# Tuning a minibinder against a fungal 5-hydroxyisourate hydrolase

The target, a fungal 5-hydroxyisourate hydrolase: MSAPARPFITCHVLETVSGRPAPDMRVTLSLLSPKRSNLSSPTTFTATTNSDGRVTAWQSTNDSGTSDLKSDEQMNWSLVFATEEFYGKGKTFWPEVELKFCTDKDERHYHVPLLLGPWSYTTYRGS

The starting binder, 87 residues long: QIRLWMDDDDALIVIDKPDGSTFVFHAERDDDDDDDDGGGELTVAAMVMKNGKVVAQVLFTFSFSGSVSFSDAVEEALKKAEELLSQ

Here is the predicted structure of the unmutated complex.
């Protein structure tokens, strides 16, 4: 069966000490701005990286995605990677890694790779 | 001392060097199917780490023709990354 369309935001975690993807990592994606209403917390999505270290689908905490945005405004996002949970307590400098980035509504997709080590990380806008 | 992971769209290569440094190379293929000639483009991030610290890094794009396989393109991009980081 065909998969659903690729979500607007995807990410990929590659672990640099092992030289392999980081599977089973909990990731939280939050829309930080614009606000969707006077809600007390931002719209949040959750996922776990698959066996290839990728997030290709999100679970919403409400029924709205980014498709309801009607503004020309840039959107600001947060991706939070549960790195201490992945590596174990005391095994990493990173209790978590949070990446904040902005997106324009005119683009169809944004990809965020994370080259993760226990003591350093690198990210960039992927494709 | 060489660790390689690759799927259809990504390659991760990590090499521990005799001098104690580690070379890390990541290439990703542009996943959009807008290439009319069957070729593609890689986005490459590579770095040298010493004592847990990044001491050199590069980010570049690498174009390849439709007659070149992804794995061959990765091999050529790796050579370029090593050359750039040796300067």
């Amino acid at each position: 069966m065909s998969a659903p369309a690729r979500p607007f935001i995807t990410c990929h975690v590659l672990e640099t000490v092992s030289g392999r993807p980081a599977p089973d990592m909990r990731v939280t994606l939050s829309l930080l701005s614009p606000k969707r209403s006077n809600l007390s917390s931002p719209t949040t999505f959750t996922a776990t990286t698959n066996s290839d270290g990728r997030v290709t689908a999100w679970q919403s905490t409400n029924d709205s995605g980014t498709s309801d945005l009607k503004s020309d405004e840039q959107m600001n996002w947060s991706l939070v990677f549960a790195t201490e949970e992945f590596y174990g307590k005391g095994k990493t400098f990173w209790p978590e890694v949070e990446l904040k980035f902005c997106t324009d509504k005119d683009e169809r997709h944004y990809h965020v790779p994370l080259l993760l080590g226990p003591w350093s990380y690198t990210t960039y806008r992927g494709s | 001392q060489i660790r390689l992971w690759m799927d259809d769209d990504d390659a991760l290569i990590v090499i521990d060097k005799p001098d104690g440094s580690t070379f890390v190379f990541h290439a990703e293929r542009d996943d959009d199917d807008d290439d009319d000639d069957g070729g593609g483009e890689l986005t490459v991030a590579a770095m040298v780490m010493k004592n847990g610290k990044v001491v050199a890094q590069v980010l570049f794009t690498f174009s390849f023709s439709g007659s070149v396989s992804f794995s061959d393109a990765v091999e050529e991009a790796l050579k370029k990354a090593e050359e750039l980081l040796s300067q």

The site combines target strands, carrying His12, Leu14, Arg54 and Leu115, with loops around Thr16 and from Trp119 to Ser127. The binder meets it mainly with side chains from five strands of its own. All structures and effects here are computational predictions assessed at the interface, not measurements.

Each variant is built on the current lead, the best design so far, and compared with it. Mutations are always in the binder.

## Ala45Met

This variant is predicted to bind more tightly and becomes the current lead. On the binder's fourth strand, Ala45 reaches only the target's Tyr124. Methionine keeps that contact and extends to the target's Leu115 and Thr122, while binder Met47 also settles against Leu115. A longer, flexible, nonpolar side chain probably fills space that alanine leaves empty.

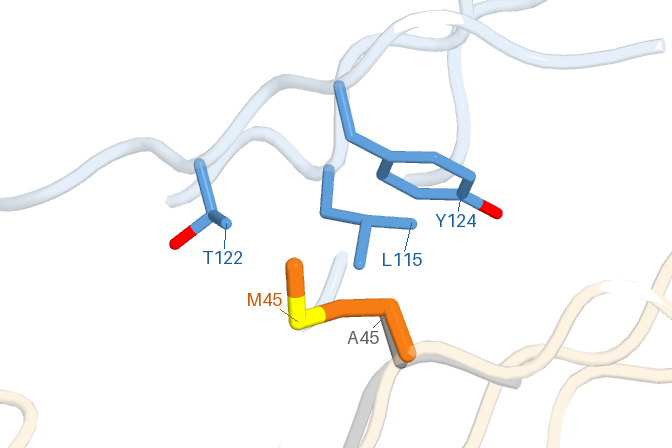
Ala45Met beside target Leu115, Thr122 and Tyr124, with the old side chain gray, the new one orange and target residues blue. In every panel, a dashed line is a polar contact in that particular model; the text follows the consensus of the predictions, so the two can differ.

## Val54Ile

The modelled interaction is essentially unchanged, so the lead stays. Valine, on the binder's fifth strand, grazes the target's Ser120 and Thr122. Isoleucine's extra carbon brings target Tyr121 within reach, but the contacts remain glancing.

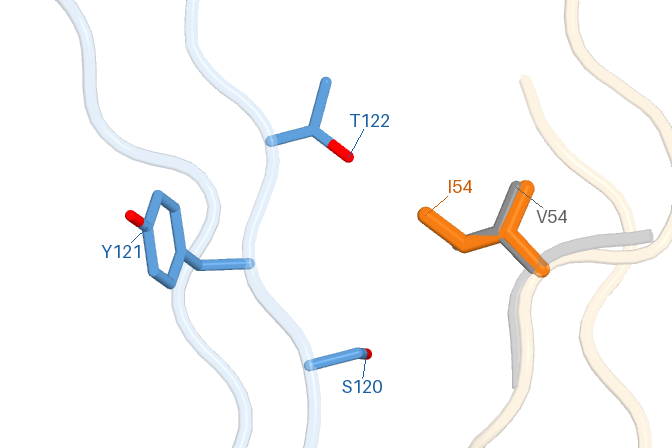
Val54Ile with target Ser120, Tyr121 and Thr122.

## Arg29Phe/Leu59Val

Predicted binding is much weaker. Leu59, on the fifth strand, rests against the target's Tyr124, which the shorter valine no longer holds. Phe29 gives up arginine's faint contact with target Ser127. Nearby, binder Glu28 trades its packing with target Gly126 for a hydrogen bond to Ser127, and binder Asp31 loses its salt bridge to target Arg6. Either mutation could be responsible.

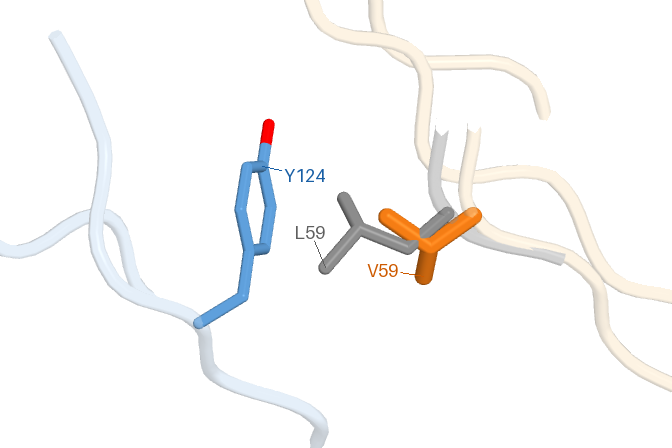
Leu59Val with target Tyr124.

## Leu12Met/Glu28Ile/Asp31Asn

This combination ranks lower. On the second strand, Met12 keeps the target's Leu14 and Gly19 but exchanges Arg20 for Thr16. On the third, Ile28 lies against target Pro113 and Tyr124, giving up glutamate's hydrogen bond to the Ser127 backbone. Neutral Asn31 cannot keep the loop's salt bridge to target Arg6. The new packing apparently fails to cover the losses.

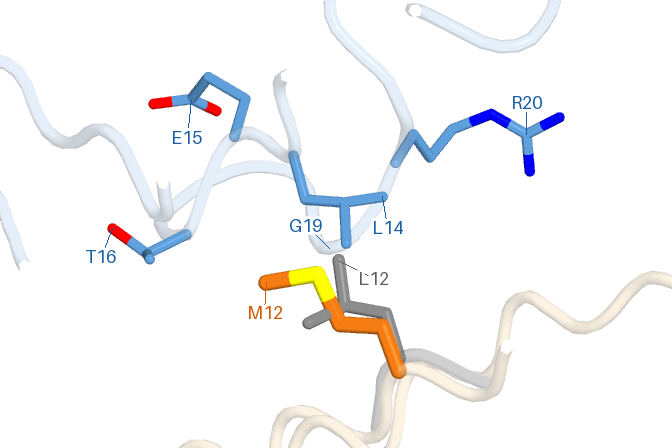
Leu12Met with target Leu14, Glu15, Thr16, Gly19 and Arg20.

## Asp10Trp/Val24Ala

The variant ranks far lower, and its placement on the target is too uncertain to read contacts from. In the lead, Asp10 hydrogen-bonds to target His12 and pairs with target Arg54, while Val24 leans on target Thr16. A bulky, uncharged tryptophan cannot form that salt bridge and alanine has less reach, so both are plausible causes.

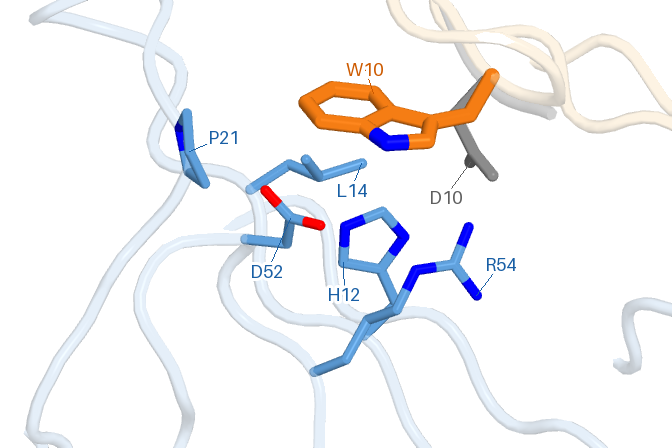
Asp10Trp with target His12, Leu14, Pro21, Asp52 and Arg54.

## Met45Trp/Met49Ser/Val54Tyr

Predicted binding holds about level, and the lead is retained. Trp45 still covers the target's Leu115 and Thr122 but not Tyr124, which gains a hydrogen bond from binder Glu28. Binder Met47 loses its hold on Leu115 and Thr122, while Ser49 and Tyr54 drop what were only light contacts. Tryptophan may be taking over some of Met47's role.

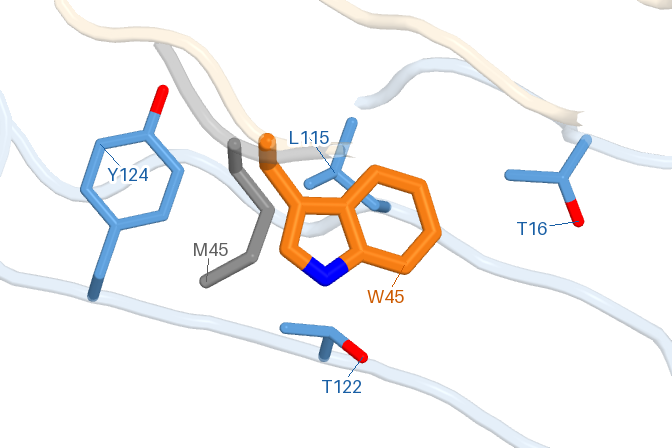
Met45Trp with target Thr16, Leu115, Thr122 and Tyr124.

## Arg3Gly/Leu12Ile/Asp32Glu

Here the modelled interaction gets far weaker. Arg3, on the first strand, hydrogen-bonds to the backbone of target Val17, whereas glycine merely brushes target Ser18. Ile12 keeps the target's Leu14 and Gly19 but loses Arg20. Loop position 32 has no lasting contact either way. Glycine also tends to destabilize strands, which may add to the cost.

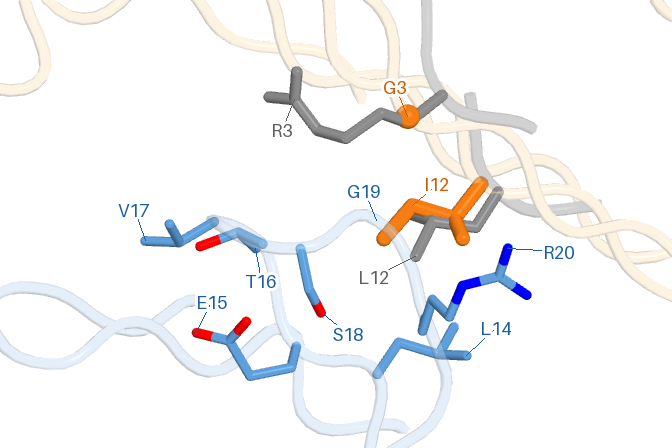
Leu12Ile and Arg3Gly with target Leu14, the Glu15 to Gly19 stretch and Arg20.

## Leu12Phe/Glu28Arg/Met45Ser

This trio is predicted to bind much more weakly. Ser45 retains only the target's Tyr124, surrendering the reach that methionine provided. Arg28 hydrogen-bonds to target His111 but brings positive charge close to target Arg54. Phe12 shifts from target Arg20 toward Glu15 and Thr16, and binder Asp10 loses its hydrogen bond to target His12. Lost packing and charge repulsion may both contribute.

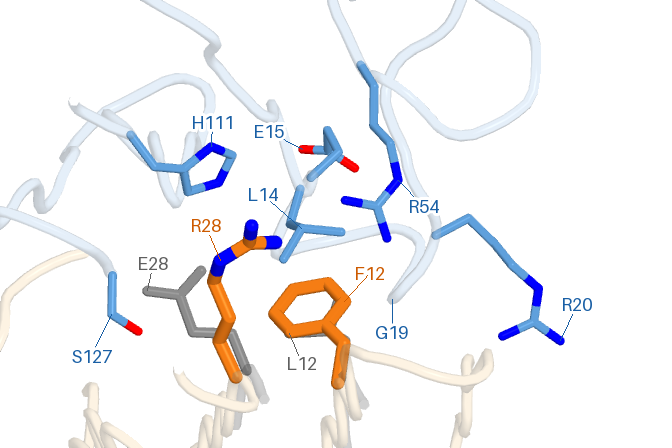
Leu12Phe and Glu28Arg with target Leu14, Glu15, Gly19, Arg20, Arg54, His111 and Ser127.

## Arg3Met/Glu28Ser/Leu59Trp

The design falls far below the lead in the ranking. Met3 lies against the target's Ser18 and Gly19, but its side chain cannot replace arginine's hydrogen bond to Val17. Ser28 preserves the bond to the target's Ser127 backbone while leaving Gly126. Trp59, despite its size, makes no lasting contact with target Tyr124, suggesting that shape matters there more than bulk.

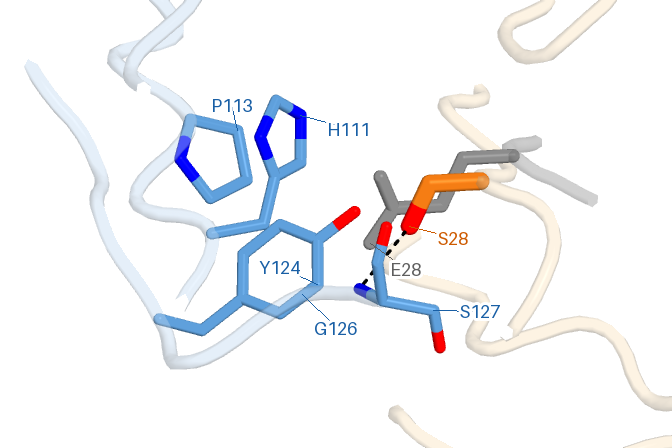
Glu28Ser with target His111, Pro113, Tyr124, Gly126 and Ser127.

## Lys53Ile

Predicted binding hardly moves, and the mutation is not kept. Lys53, on the fifth strand, has no stable target contact, and isoleucine only skims the target's Ser120. Elsewhere, binder Trp5 slips away from target Arg20 at no evident net cost.

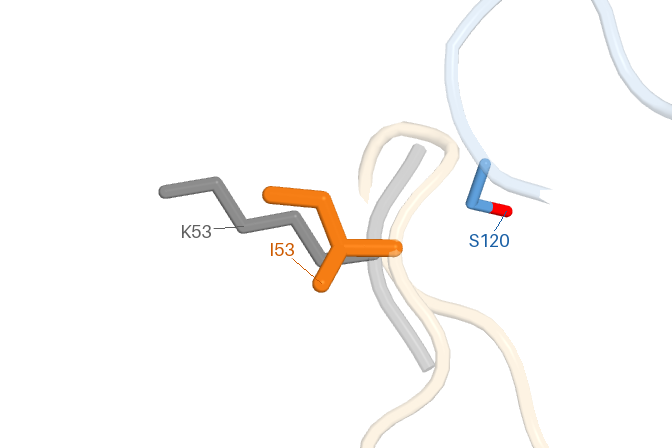
Lys53Ile with target Ser120.

## Asp10Glu

The modelled interaction becomes much weaker. Yet glutamate keeps the hydrogen bond to target His12 and the salt bridge to target Arg54, and even adds packing against that arginine. The contacts do not explain the drop. Perhaps the extra methylene strains an arrangement that suits aspartate's shorter reach.

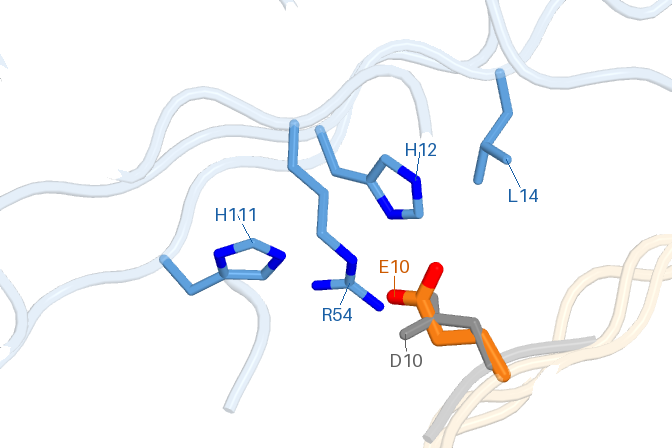
Asp10Glu with target His12, Leu14, Arg54 and His111.

## Val24Thr/Glu28Ala

This pair ranks lower than the lead. Thr24 touches the target's Thr16 as valine does, though with a polar hydroxyl replacing a methyl. Ala28 loses the contacts with target Gly126 and Ser127. That is the more visible loss, but the two effects cannot be separated.

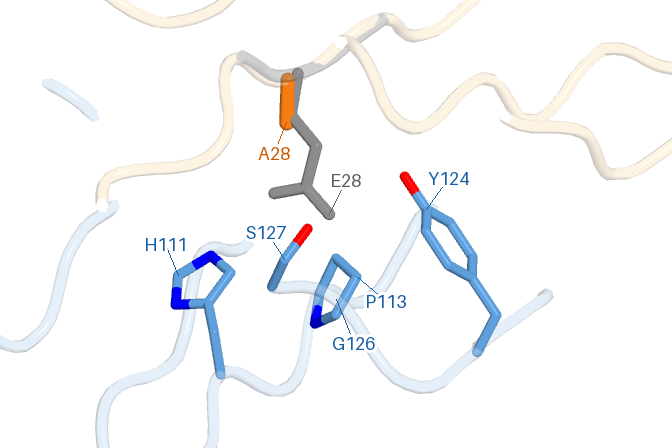
Glu28Ala with target His111, Pro113, Tyr124, Gly126 and Ser127.

## Glu82Lys

The ranking is about the same, so the lead stands. Position 82 sits on the binder's helix, where neither side chain engages the target. That separation probably explains why reversing the charge matters so little.

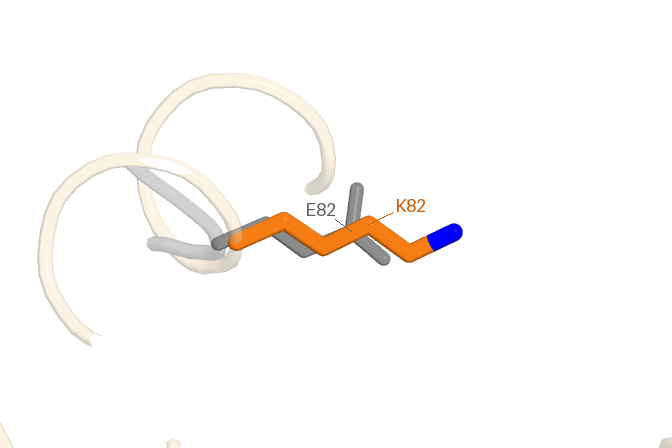
Glu82Lys, with no target residue close enough to draw.

## Val14Ser/Glu28Thr

Predicted binding weakens sharply. Binder Val14, on the second strand, sits against the target's Gly19, while serine only grazes target Thr16. Thr28 leaves target Gly126 but hydrogen-bonds to Ser127, including its backbone. Those bonds do not rescue the pair, possibly because a small polar residue at 14 leaves the neighboring surface poorly covered.

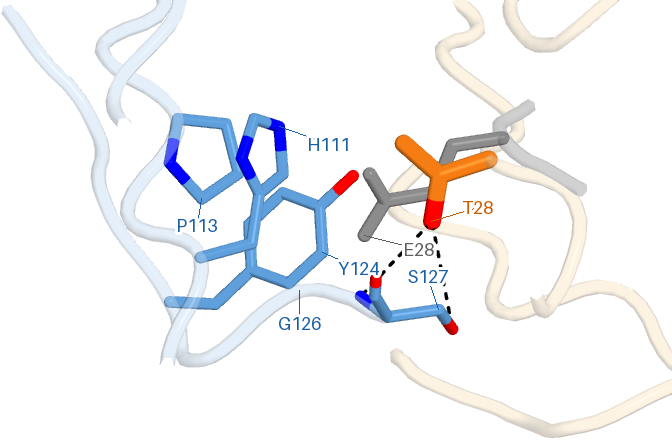
Glu28Thr with target His111, Pro113, Tyr124, Gly126 and Ser127.

## Leu4Lys/Met47Leu

The modelled interaction gets stronger, and both mutations enter the current lead. Lys4, on the first strand, lightly touches target Arg20 as well as the Gly19 that leucine skims. Leu47, on the fourth, keeps target Thr122 but lets go of Leu115. These contacts offer no clear explanation for the gain, and neither mutation can be credited alone.

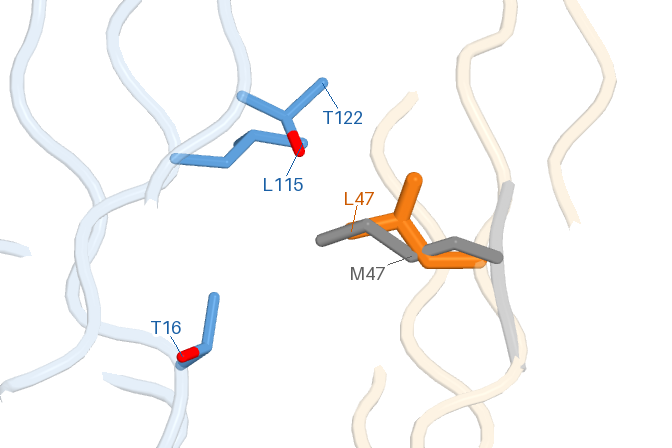
Met47Leu with target Thr16, Leu115 and Thr122.

## Trp5Tyr/Asp31Glu/Asn51Ser

This variant is expected to bind far more weakly. Trp5, on the first strand, spreads across the target's His12, Leu14, Arg20, Pro21 and Asp52. Tyrosine keeps only the Pro21 packing and hydrogen-bonds to Asp52. Glu31 preserves the salt bridge to target Arg6, and position 51 stays out of contact. Binder Asp10 and Gly52 also lose hydrogen bonds to target His12 and Ser120, respectively. The smaller ring is the likeliest cause, though it is not tested alone.

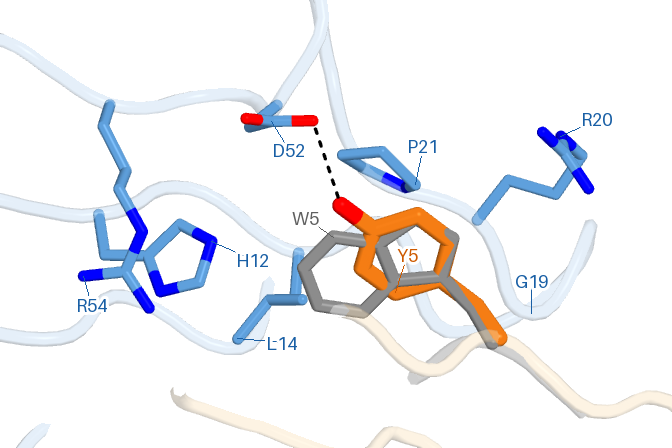
Trp5Tyr with target His12, Leu14, Gly19, Arg20, Pro21, Asp52 and Arg54.

## Lys53Met

There is no appreciable change in predicted binding, and the lead keeps its lysine. Neither side chain holds on to the target, so removing the charge and offering a flexible nonpolar chain seems to achieve little here.

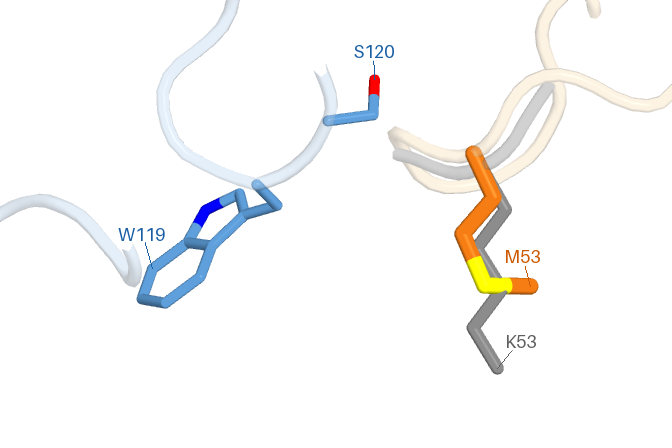
Lys53Met with target Trp119 and Ser120.

## Asp30Asn/Lys53Ile/Val54Ile

Together these are predicted to bind more tightly, and the variant becomes the current lead. In the loop, Asn30 turns a faint contact with target Ser127 into packing and a hydrogen bond. Ile53 rests against target Trp119. Ile54 nestles against the target's Ser120, Tyr121 and Thr122, with a backbone hydrogen bond to Ser120, and binder Gln57 gains a hydrogen bond to Thr122.

Each isoleucine made little difference alone in an earlier lead. Both are branched residues that favor strands, and together they may seat the fifth strand against the target loop. Asn30 could also account for the gain.

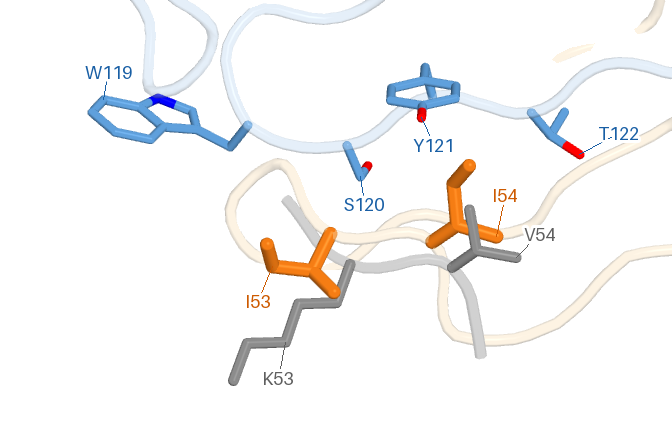
Val54Ile and Lys53Ile with target Trp119, Ser120, Tyr121 and Thr122.

## Glu28Met

The variant ranks about level with the lead, which stays in place. Methionine exchanges glutamate's hydrogen bonds to target Ser127 for packing against target Gly126. Binder Asp31 gains contact with Ser127, while binder Asp10 loses its hydrogen bond to target His12. Glutamate's bonds thus appear replaceable, at least with Asn30 present.

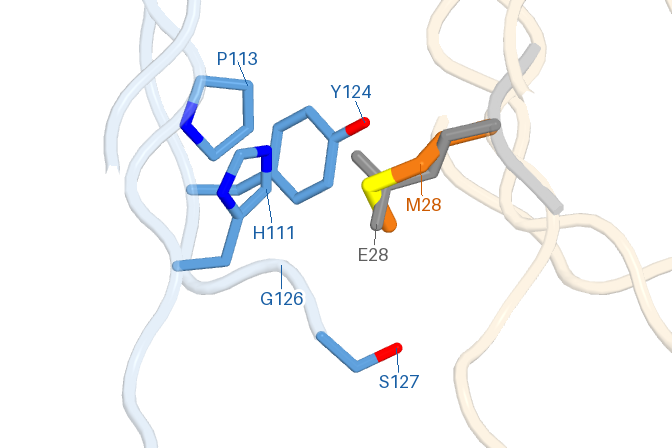
Glu28Met with target His111, Pro113, Tyr124, Gly126 and Ser127.

## The resulting design

The best design carries Leu4Lys/Asp30Asn/Ala45Met/Met47Leu/Lys53Ile/Val54Ile. It ranks far above the start, and its interface is predicted with confidence.

Its sequence: QIRKWMDDDDALIVIDKPDGSTFVFHAERNDDDDDDDGGGELTVMALVMKNGIIVAQVLFTFSFSGSVSFSDAVEEALKKAEELLSQ

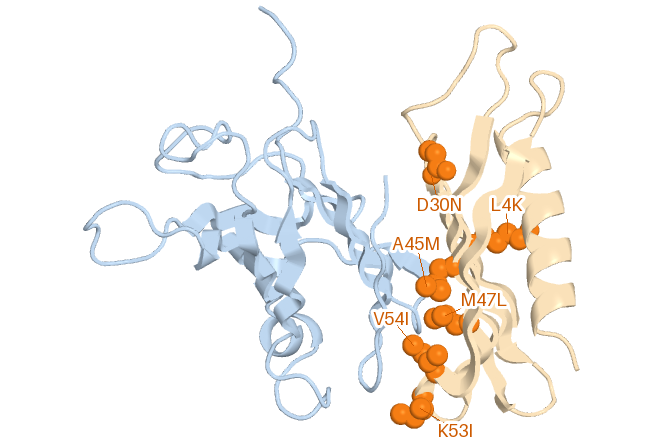
The whole final complex, with the target pale blue, the binder pale orange and side chains that differ from the start as orange spheres.

## What this target wants from a binder

The predictions favor nonpolar coverage of the target's Leu115, Thr122 and Tyr124. Methionine at binder position 45 is the clearest individual gain, with Leu47 and Leu59 completing that surface. They also favor Ile53 and Ile54 along the target's Trp119 to Thr122, in combination with Asn30 at target Ser127.

Across the rest of the site, the predictions favor keeping binder Trp5 as a broad aromatic cover, Leu12, Val14 and Val24 as nonpolar partners for the target's Leu14 to Arg20 stretch, and Arg3 as a hydrogen-bond donor to the target backbone. Asp31 supplies a negative charge for target Arg6. Most of this evidence comes from combined mutations. The case for Asp10, facing target His12 and Arg54, is more direct, since even glutamate sharply weakens predicted binding.

Binder position 28 accepts glutamate or methionine in the models, while variants with shorter residues or arginine there rank lower, always alongside other mutations. The predictions argue against lengthening Asp10, shrinking the side chains at 5, 14 or 45, resizing Leu59, or placing positive charge near target Arg54.